# A minibinder for the helix and strand edge of a bacterial deaminase domain

A phenylalanine near the end of a helix is the landmark of this site on a bacterial CMP/dCMP-type deaminase domain-containing protein. Beside it lie a largely hydrophobic helical face, loops carrying histidine and glutamate, and a strand with backbone available for pairing. All structures and outcomes described here were computed, and none has been tested in the laboratory.

Target sequence: MKKTTINNLSDPMNIAFMEAKKAFNKNEVPVGAVVTDINGDILAKAYNLVETNQDPTAHAEILAIKKATIILKNKYLIGCSLYVTLEPCPMCAAAIQYSK

Starting binder: DEEKEEEAARFASRFLKYGSPRGGEVAEAAFLAARKTKKNPEDAIELARLLFVSMNARIYKFN

Predicted complex (target, then binder):
Amino acid sequence: MKKTTINNLSDPMNIAFMEAKKAFNKNEVPVGAVVTDINGDILAKAYNLVETNQDPTAHAEILAIKKATIILKNKYLIGCSLYVTLEPCPMCAAAIQYSK
Amino acid sequence: DEEKEEEAARFASRFLKYGSPRGGEVAEAAFLAARKTKKNPEDAIELARLLFVSMNARIYKFN
């Protein structure tokens, strides 16, 4: 692992960091999120799309959780982990709790 | 200096999130720190983004 600018981030957090860059380049709040499965493999990734989608709830965390539940065909993400580049707002913190 | 502070404020404005006004303050501090080591504004922006994540990232395990 030789990429010095992101060397201090875990592999899933590096991916979330790159998702945040997509949001940054689109003039969105630059937040990215990644959900890993129980084995630590990337299950879903997303970035903030509030302005793009005209949806005030389209935060990176919400989008990543929704994608992950669809992929797992399960409303709960037990055994998974969420990596996010900014402390979640109250809405997203509640969504994380509801996902178990 | 005034120009670097204006750069930092513009960068920080990108990090305002509903219900999280302190994100902008942390982002401004991260940019000013990055600007001390990077003379190219684009390089400073990328380093500031990394510093911000290092200070604010969260990992949640679902149980």
């Amino acid at each position: 692992m030789k990429k010095t600018t992101i060397n201090n981030l875990s592999d899933p957090m590096n991916i979330a960091f790159m998702e945040a860059k997509k949001a940054f380049n689109k003039n969105e709040v630059p937040v990215g999120a990644v959900v890993t499965d129980i084995n630590g493999d990337i299950l879903a990734k997303a970035y903030n799309l509030v302005e793009t989608n005209q949806d005030p709830t389209a935060h990176a965390e919400i989008l990543a959780i929704k994608k992950a539940t669809i992929i797992l065909k399960n409303k709960y993400l037990i055994g998974c982990s969420l990596y996010v580049t900014l402390e979640p707002c109250p809405m997203c913190a509640a969504a994380i709790q509801y996902s178990k | 200096d005034e120009e670097k502070e204006e750069e930092a404020a513009r960068f920080a404005s990108r990090f305002l999130k509903y219900g999280s006004p302190r994100g902008g303050e942390v982002a401004e501090a991260a940019f000013l720190a990055a600007r001390k080591t990077k003379k190219n504004p684009e390089d400073a922006i990328e380093l500031a983004r990394l510093l911000f994540v290092s200070m604010n990232a969260r990992i949640y395990k679902f149980n």

The starting binder set its first and third helices against the target's Phe24, with the third continuing over Phe17, Met13 and Leu9. Its C-terminal strand paired with the target's backbone from Gly79 to Val84. Each step made mutations in the template, the best binder up to that point, and was compared with it.

## The helical face around Phe24

Step 1, Arg14→Leu + Arg49→Met, ranked worse than the template. In the binder's first helix, Arg14 had hydrogen-bonded to the backbone of the target's Phe24 and touched Asn27, whereas leucine, with no side-chain donor, met only Pro30. In the third helix, Met49 gave up a hydrogen bond to the target's Phe17 backbone but kept arginine's packing and added Ala20.

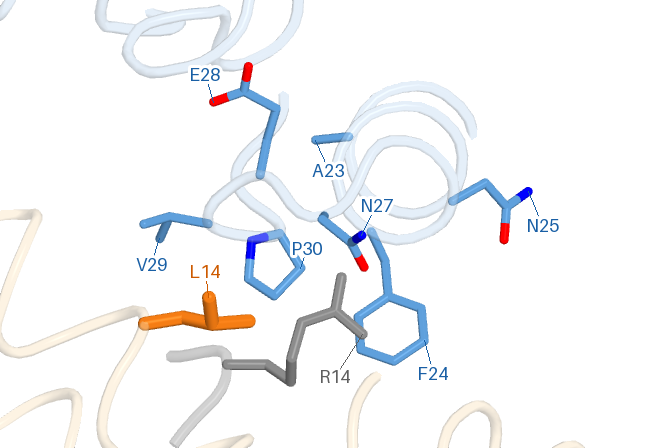
Arg14→Leu near the target's Phe24, Asn27 and Pro30, with the old side chain in gray, the new one in orange and target residues in blue. These views use one predicted model apiece and draw its polar contacts as dashes; the description keeps to bonds found in a majority of the models.

Phe11→Leu + Ser54→Arg, in step 2, was predicted to destabilize the complex severely. The binder's Phe11 had rested on the target's Phe24, while Ser54 only grazed Leu9. No reliable binding arrangement emerged, so the contacts could not show which mutation mattered.

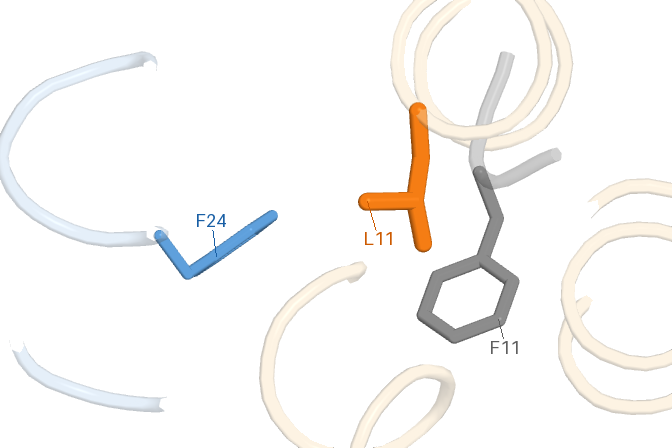
Phe11→Leu beside the target's Phe24.

In step 3, Phe15→Tyr + Arg49→Asn lowered computed binding. Tyr15 extended from the target's Pro30 to Val29 and Leu86, but the short, polar Asn49 reached only Phe17, giving up Lys21, Phe24 and the backbone hydrogen bond. The binder's Phe11 also left Phe24, suggesting a less well covered helix.

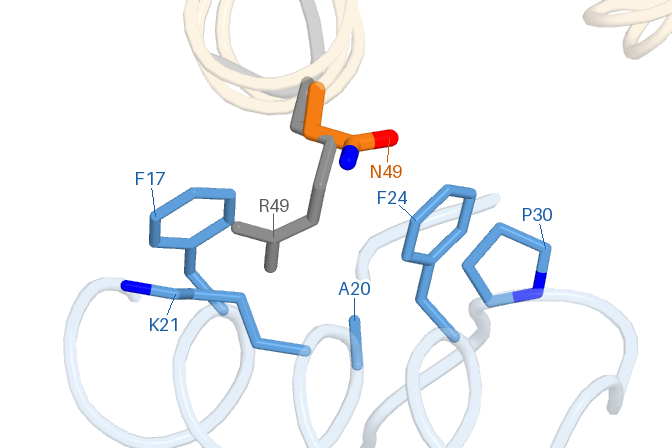
Arg49→Asn facing the target's Phe17, Ala20, Lys21 and Phe24.

Step 4, Arg49→Ala + Asn63→Thr, brought a large predicted loss. The terminal Thr63 kept asparagine's backbone hydrogen bond to the target's Lys100. Ala49, however, scarcely reached the target's Phe17, and the binder's Arg14 lost its hydrogen bond to Phe24. Position 49 probably needed length to span this surface.

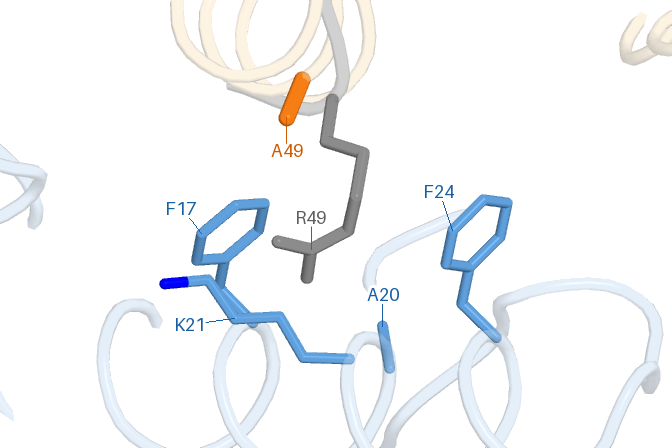
Arg49→Ala opposite the target's Phe17, Lys21 and Phe24.

Step 5, Phe15→Tyr + Arg49→Met + Lys61→Arg, was predicted to stabilize the complex and became the template. Met49 lay across the target's Phe17, Ala20, Lys21 and Phe24, plausibly keeping arginine's reach without placing a positive charge beside Lys21. Tyr15 stayed on the target's Pro30, and Arg61 only brushed the target's strand. The binder's Tyr18 gained a hydrogen bond to Asn48, and its Glu46 met Lys21. Both Met49 and Tyr15 had appeared in poorer combinations, so the credit belonged to the set.

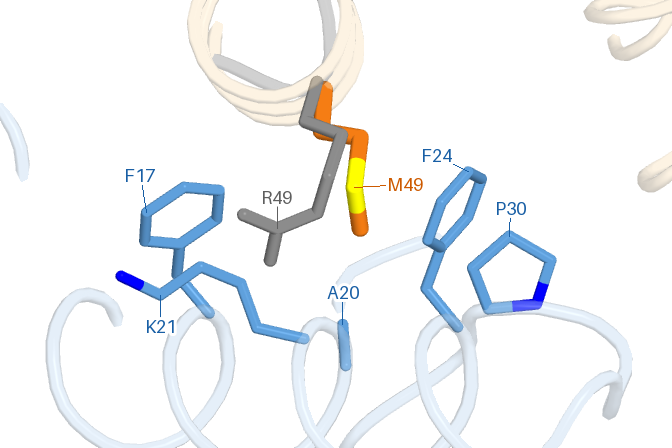
Arg49→Met against the target's Phe17, Ala20, Lys21 and Phe24.

## The binder's loops and their neighbors

With Tyr15→Leu + Ala57→Leu in step 6, the design ranked far worse. No dependable placement on the target was found. Tyr15 had covered the target's Pro30, and Ala57, in the loop before the binder's strand, had touched Met13. Loss of the ring or crowding at that turn could have been responsible.

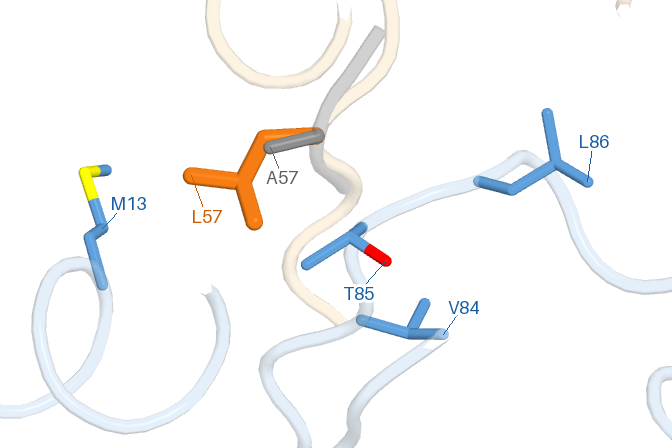
Ala57→Leu near the target's Met13, Val84, Thr85 and Leu86.

Step 7, Arg14→Tyr + Tyr18→Thr + Leu50→Thr, was predicted to bind more weakly. Tyr14 still packed on the target's Phe24 and Pro30 but lacked arginine's hydrogen bonds to the Phe24 and Glu28 backbone. Tyr18 had spread across the target's Val29, Val31, Asn48, His59 and Leu86, of which threonine retained only Val29. Thr50 traded the target's Asn7, Leu9 and Phe17 for Ile6. Any of these losses could have contributed.

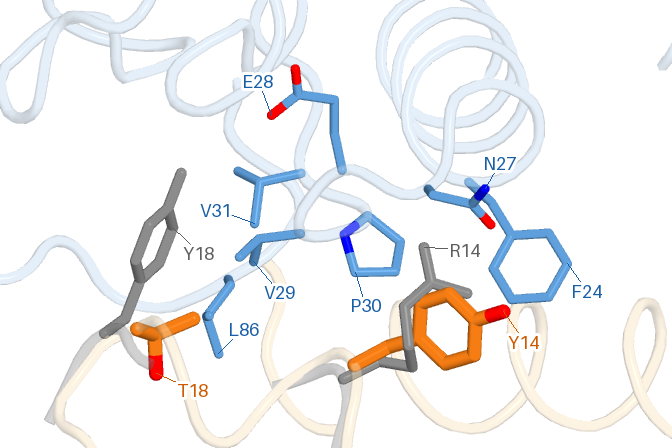
Arg14→Tyr + Tyr18→Thr around the target's Phe24, Glu28, Val29, Pro30 and Val31.

Ala57→Gly + Arg58→Tyr gave a predicted gain in step 8, and both mutations were carried forward. At the start of the binder's strand, Tyr58 kept the backbone hydrogen bond to the target's Val84 and packed on Val84 and Pro88, sacrificing a salt bridge with Glu87. Gly57 only skimmed the target's Met13. An aromatic ring suits a proline surface, and glycine may have eased the turn, but their effects were not separated here.

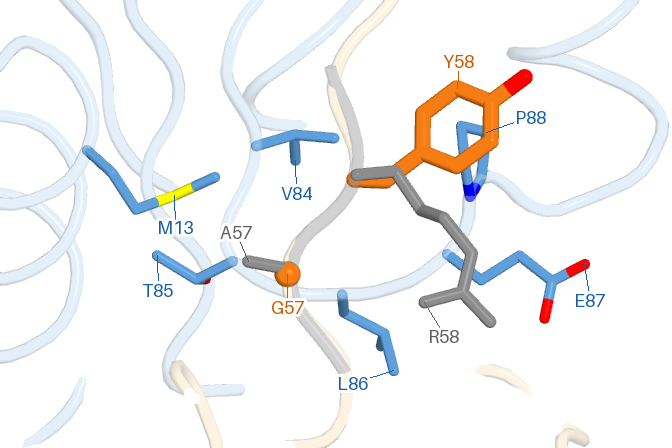
Ala57→Gly + Arg58→Tyr by the target's Met13, Val84, Glu87 and Pro88.

Computed binding went up with Lys17→Arg + Ile59→Tyr in step 9, making this the template. The binder's Lys17 had by then only faint target contacts. Arginine packed on the target's Val29, His59 and Leu86, hydrogen-bonded to His59 and formed a salt bridge with Glu61, while the binder's Tyr18 withdrew from Val29 and Val31. On the binder's strand, Tyr59 left the target's Met13, stayed on Tyr83 and added a hydrogen bond to Ser81. Both new side chains combined packing with polar bonding, which may explain the gain.

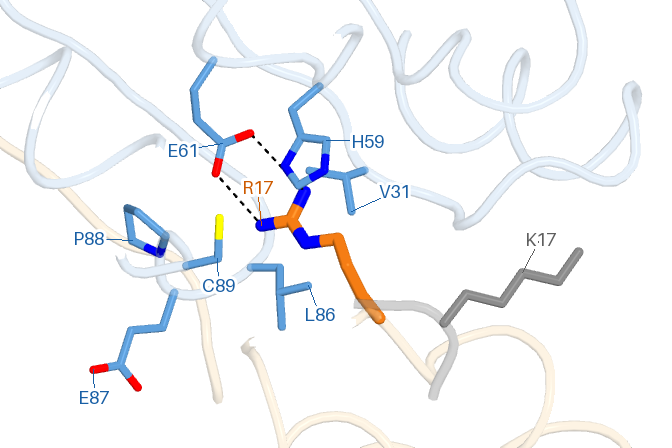
Lys17→Arg among the target's His59, Glu61 and Leu86.

## The strand and the third helix

Step 10, Glu46→Met + Phe62→Lys, produced a steep predicted loss. The model could no longer place the binder with confidence. Glu46 had formed a salt bridge with the target's Lys21, and Phe62 had nestled among Leu77, Leu82, Ile96 and Lys100. Lysine would be a poor match for that largely greasy pocket, though the lost salt bridge may also have counted.

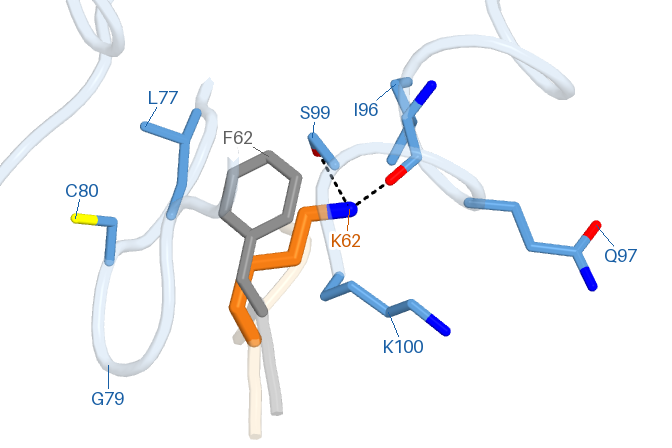
Phe62→Lys near the target's Leu77, Cys80, Ile96 and Lys100.

In step 11, Ile45→Val + Glu46→Lys + Leu50→Ala was predicted to bind much more weakly. Val45 still touched the target's Phe24, but Lys46 made no lasting contact, as might be expected of a positive charge facing the target's Lys21. Ala50 kept the target's Phe17 while losing Asn7 and Leu9.

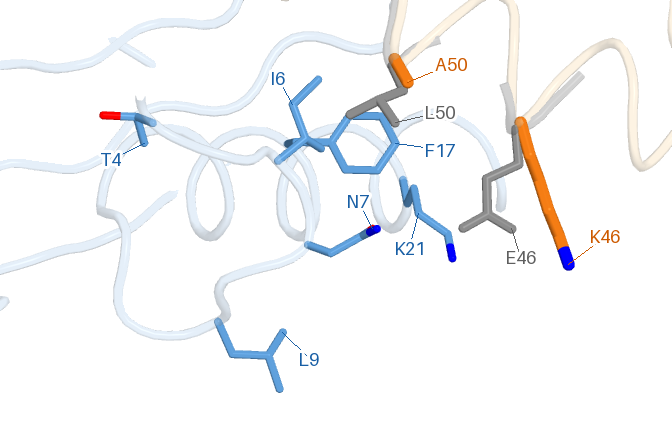
Glu46→Lys + Leu50→Ala opposite the target's Asn7, Leu9, Phe17 and Lys21.

Phe11→Leu + Val53→Ile, step 12, ranked far below the template. Leu11 still reached the target's Phe24 and added Pro30, though without an aromatic face. Ile53 kept the target's Met13, Phe17 and Thr85 but lost Leu9. The binder's Arg17 also came away from Val29 and His59, hinting that these modest swaps had shifted the loop.

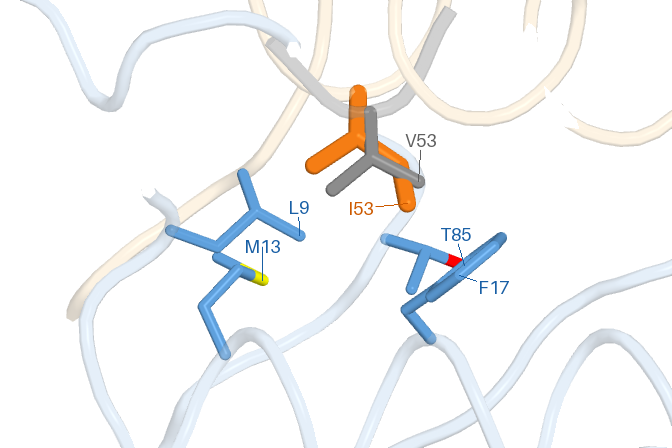
Val53→Ile among the target's Leu9, Met13, Phe17 and Thr85.

For Glu46→Asp + Tyr60→Ile in step 13, computed binding went down. The shorter Asp46 no longer formed the salt bridge with the target's Lys21. Ile60 preserved the backbone pairing with the target's Leu82 and packed on Leu82 and Ile96, but could not replace tyrosine's hydrogen bond to Gln97.

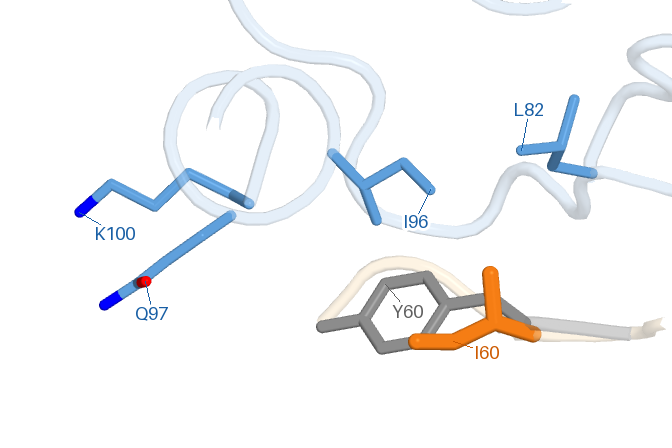
Tyr60→Ile beside the target's Leu82, Ile96 and Gln97.

Step 14, Val53→Ile + Ser54→Arg, was predicted to destabilize the complex. Ile53 touched the same target residues as valine, and Arg54 merely brushed Asn7, so the contacts did not explain the decline. Each mutation had fared worse when paired with Phe11→Leu, which cast some suspicion on that substitution.

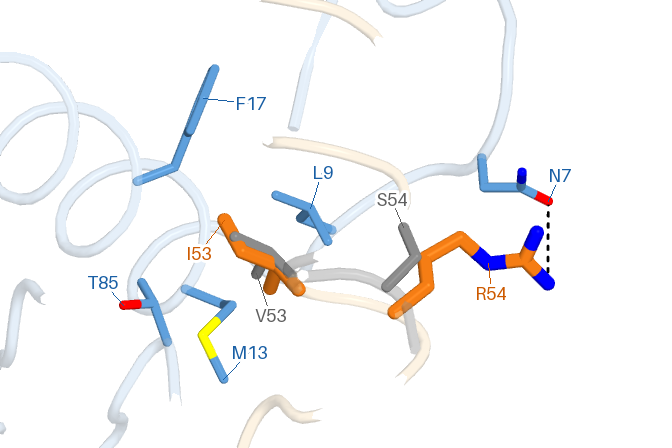
Val53→Ile + Ser54→Arg near the target's Asn7, Leu9, Met13 and Phe17.

## Around the target's His59, Glu87 and Tyr83

A large predicted loss followed Tyr18→Phe + Asn56→Pro in step 15. The variant had no convincing docked structure. Tyr18 had been only lightly touching the target's Cys89, whereas Asn56, at the end of the third helix, made a backbone hydrogen bond with Glu87. Proline lacks an amide hydrogen and can distort a helix, making it the likelier cause.

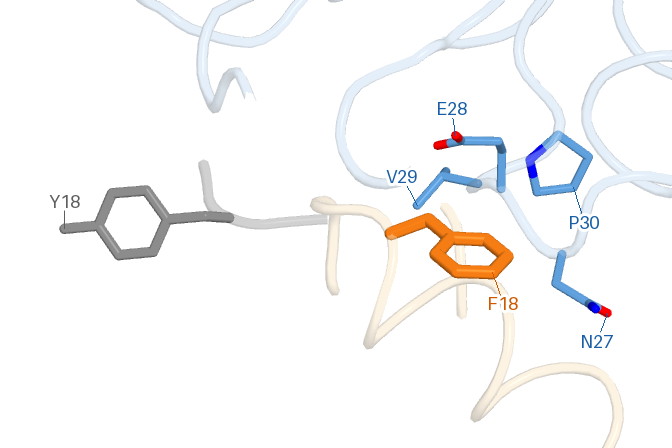
Tyr18→Phe, with the variant laid onto the earlier design's pose, near the target's Asn27, Glu28, Val29 and Pro30.

Step 16, Arg14→Leu + Tyr58→Arg, sent computed binding sharply down. Arg58 restored the salt bridge with the target's Glu87, but Leu14 forfeited the hydrogen bonds to the Phe24 and Glu28 backbone. The binder's Arg17 also lost Val29 and His59, where Tyr18 moved in. The recovered charge pair was evidently not enough to compensate.

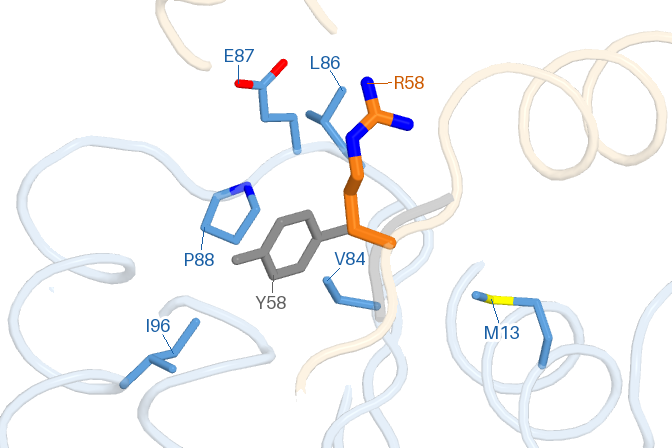
Tyr58→Arg by the target's Val84, Glu87 and Pro88.

Phe11→Leu + Tyr59→Ile ranked far worse in step 17. Leu11 slid from the target's Phe24 to Pro30, and Ile59 kept Tyr83 but lost Ser81. The binder's Arg14 and Arg17 lost their hydrogen bonds to Phe24 and His59, respectively. Every design with Leu11 had fallen steeply, suggesting that the ring helped position the first helix.

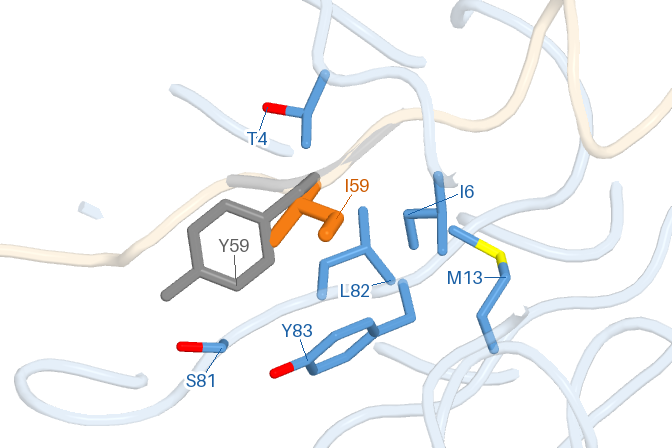
Tyr59→Ile next to the target's Ser81 and Tyr83.

In step 18, Arg17→Val + Gly19→Arg + Ser54→Pro was predicted to destabilize the complex greatly. Val17 had no persistent target contact. Arg19 took over the bonds to the target's His59 and Glu61, but not the packing on Val29 and Leu86. Pro54 made no stable contact either and may have disturbed the third helix, whose Glu46 and Leu50 lost their packing on the target's Lys21 and Asn7, respectively.

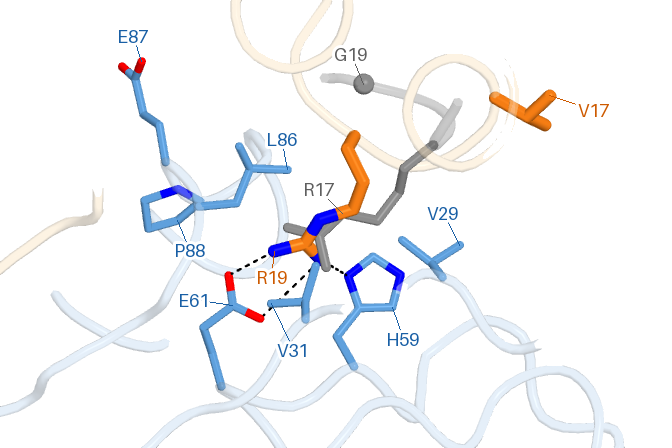
Arg17→Val + Gly19→Arg near the target's Val29, His59, Glu61 and Leu86.

## What the predictions favor

The best design was the template from step 9, carrying Phe15→Tyr + Lys17→Arg + Arg49→Met + Ala57→Gly + Arg58→Tyr + Ile59→Tyr + Lys61→Arg. It ranked far better than the starting binder, and its interface was modelled with confidence.

Best binder: DEEKEEEAARFASRYLRYGSPRGGEVAEAAFLAARKTKKNPEDAIELAMLLFVSMNGYYYRFN

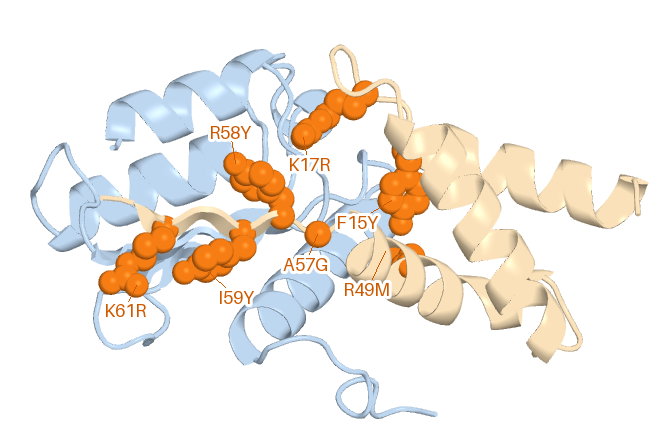
The whole final complex, with the target in pale blue, the binder in pale orange and the side chains that differ from the start as orange spheres.

Because mutations always came in groups, the preferences at individual positions remain inferences. Around the target's Phe24, the predictions favored an aromatic ring at binder position 11, an arginine at 14 to bond with the backbone, and a long, uncharged methionine at 49. Along the same target helix, they favored the binder's Glu46 to reach Lys21, with Leu50 and Val53 covering the patch around Leu9 and Phe17. At the target's loops, they favored the binder's Tyr15 on Pro30 and Arg17 against His59 and Glu61.

The binder's strand did best with its backbone pairing intact, a glycine just before it, and aromatic side chains along it: Tyr58 on the target's Pro88, Tyr59 on Ser81 and Tyr83, Tyr60 toward Ile96 and Gln97, and Phe62 in the pocket lined by Leu77, Leu82 and Ile96. The predictions argued against leucine at binder positions 11 and 14, short side chains at 46, 49 and 50, lysine at 46 or 62, and proline in the third helix.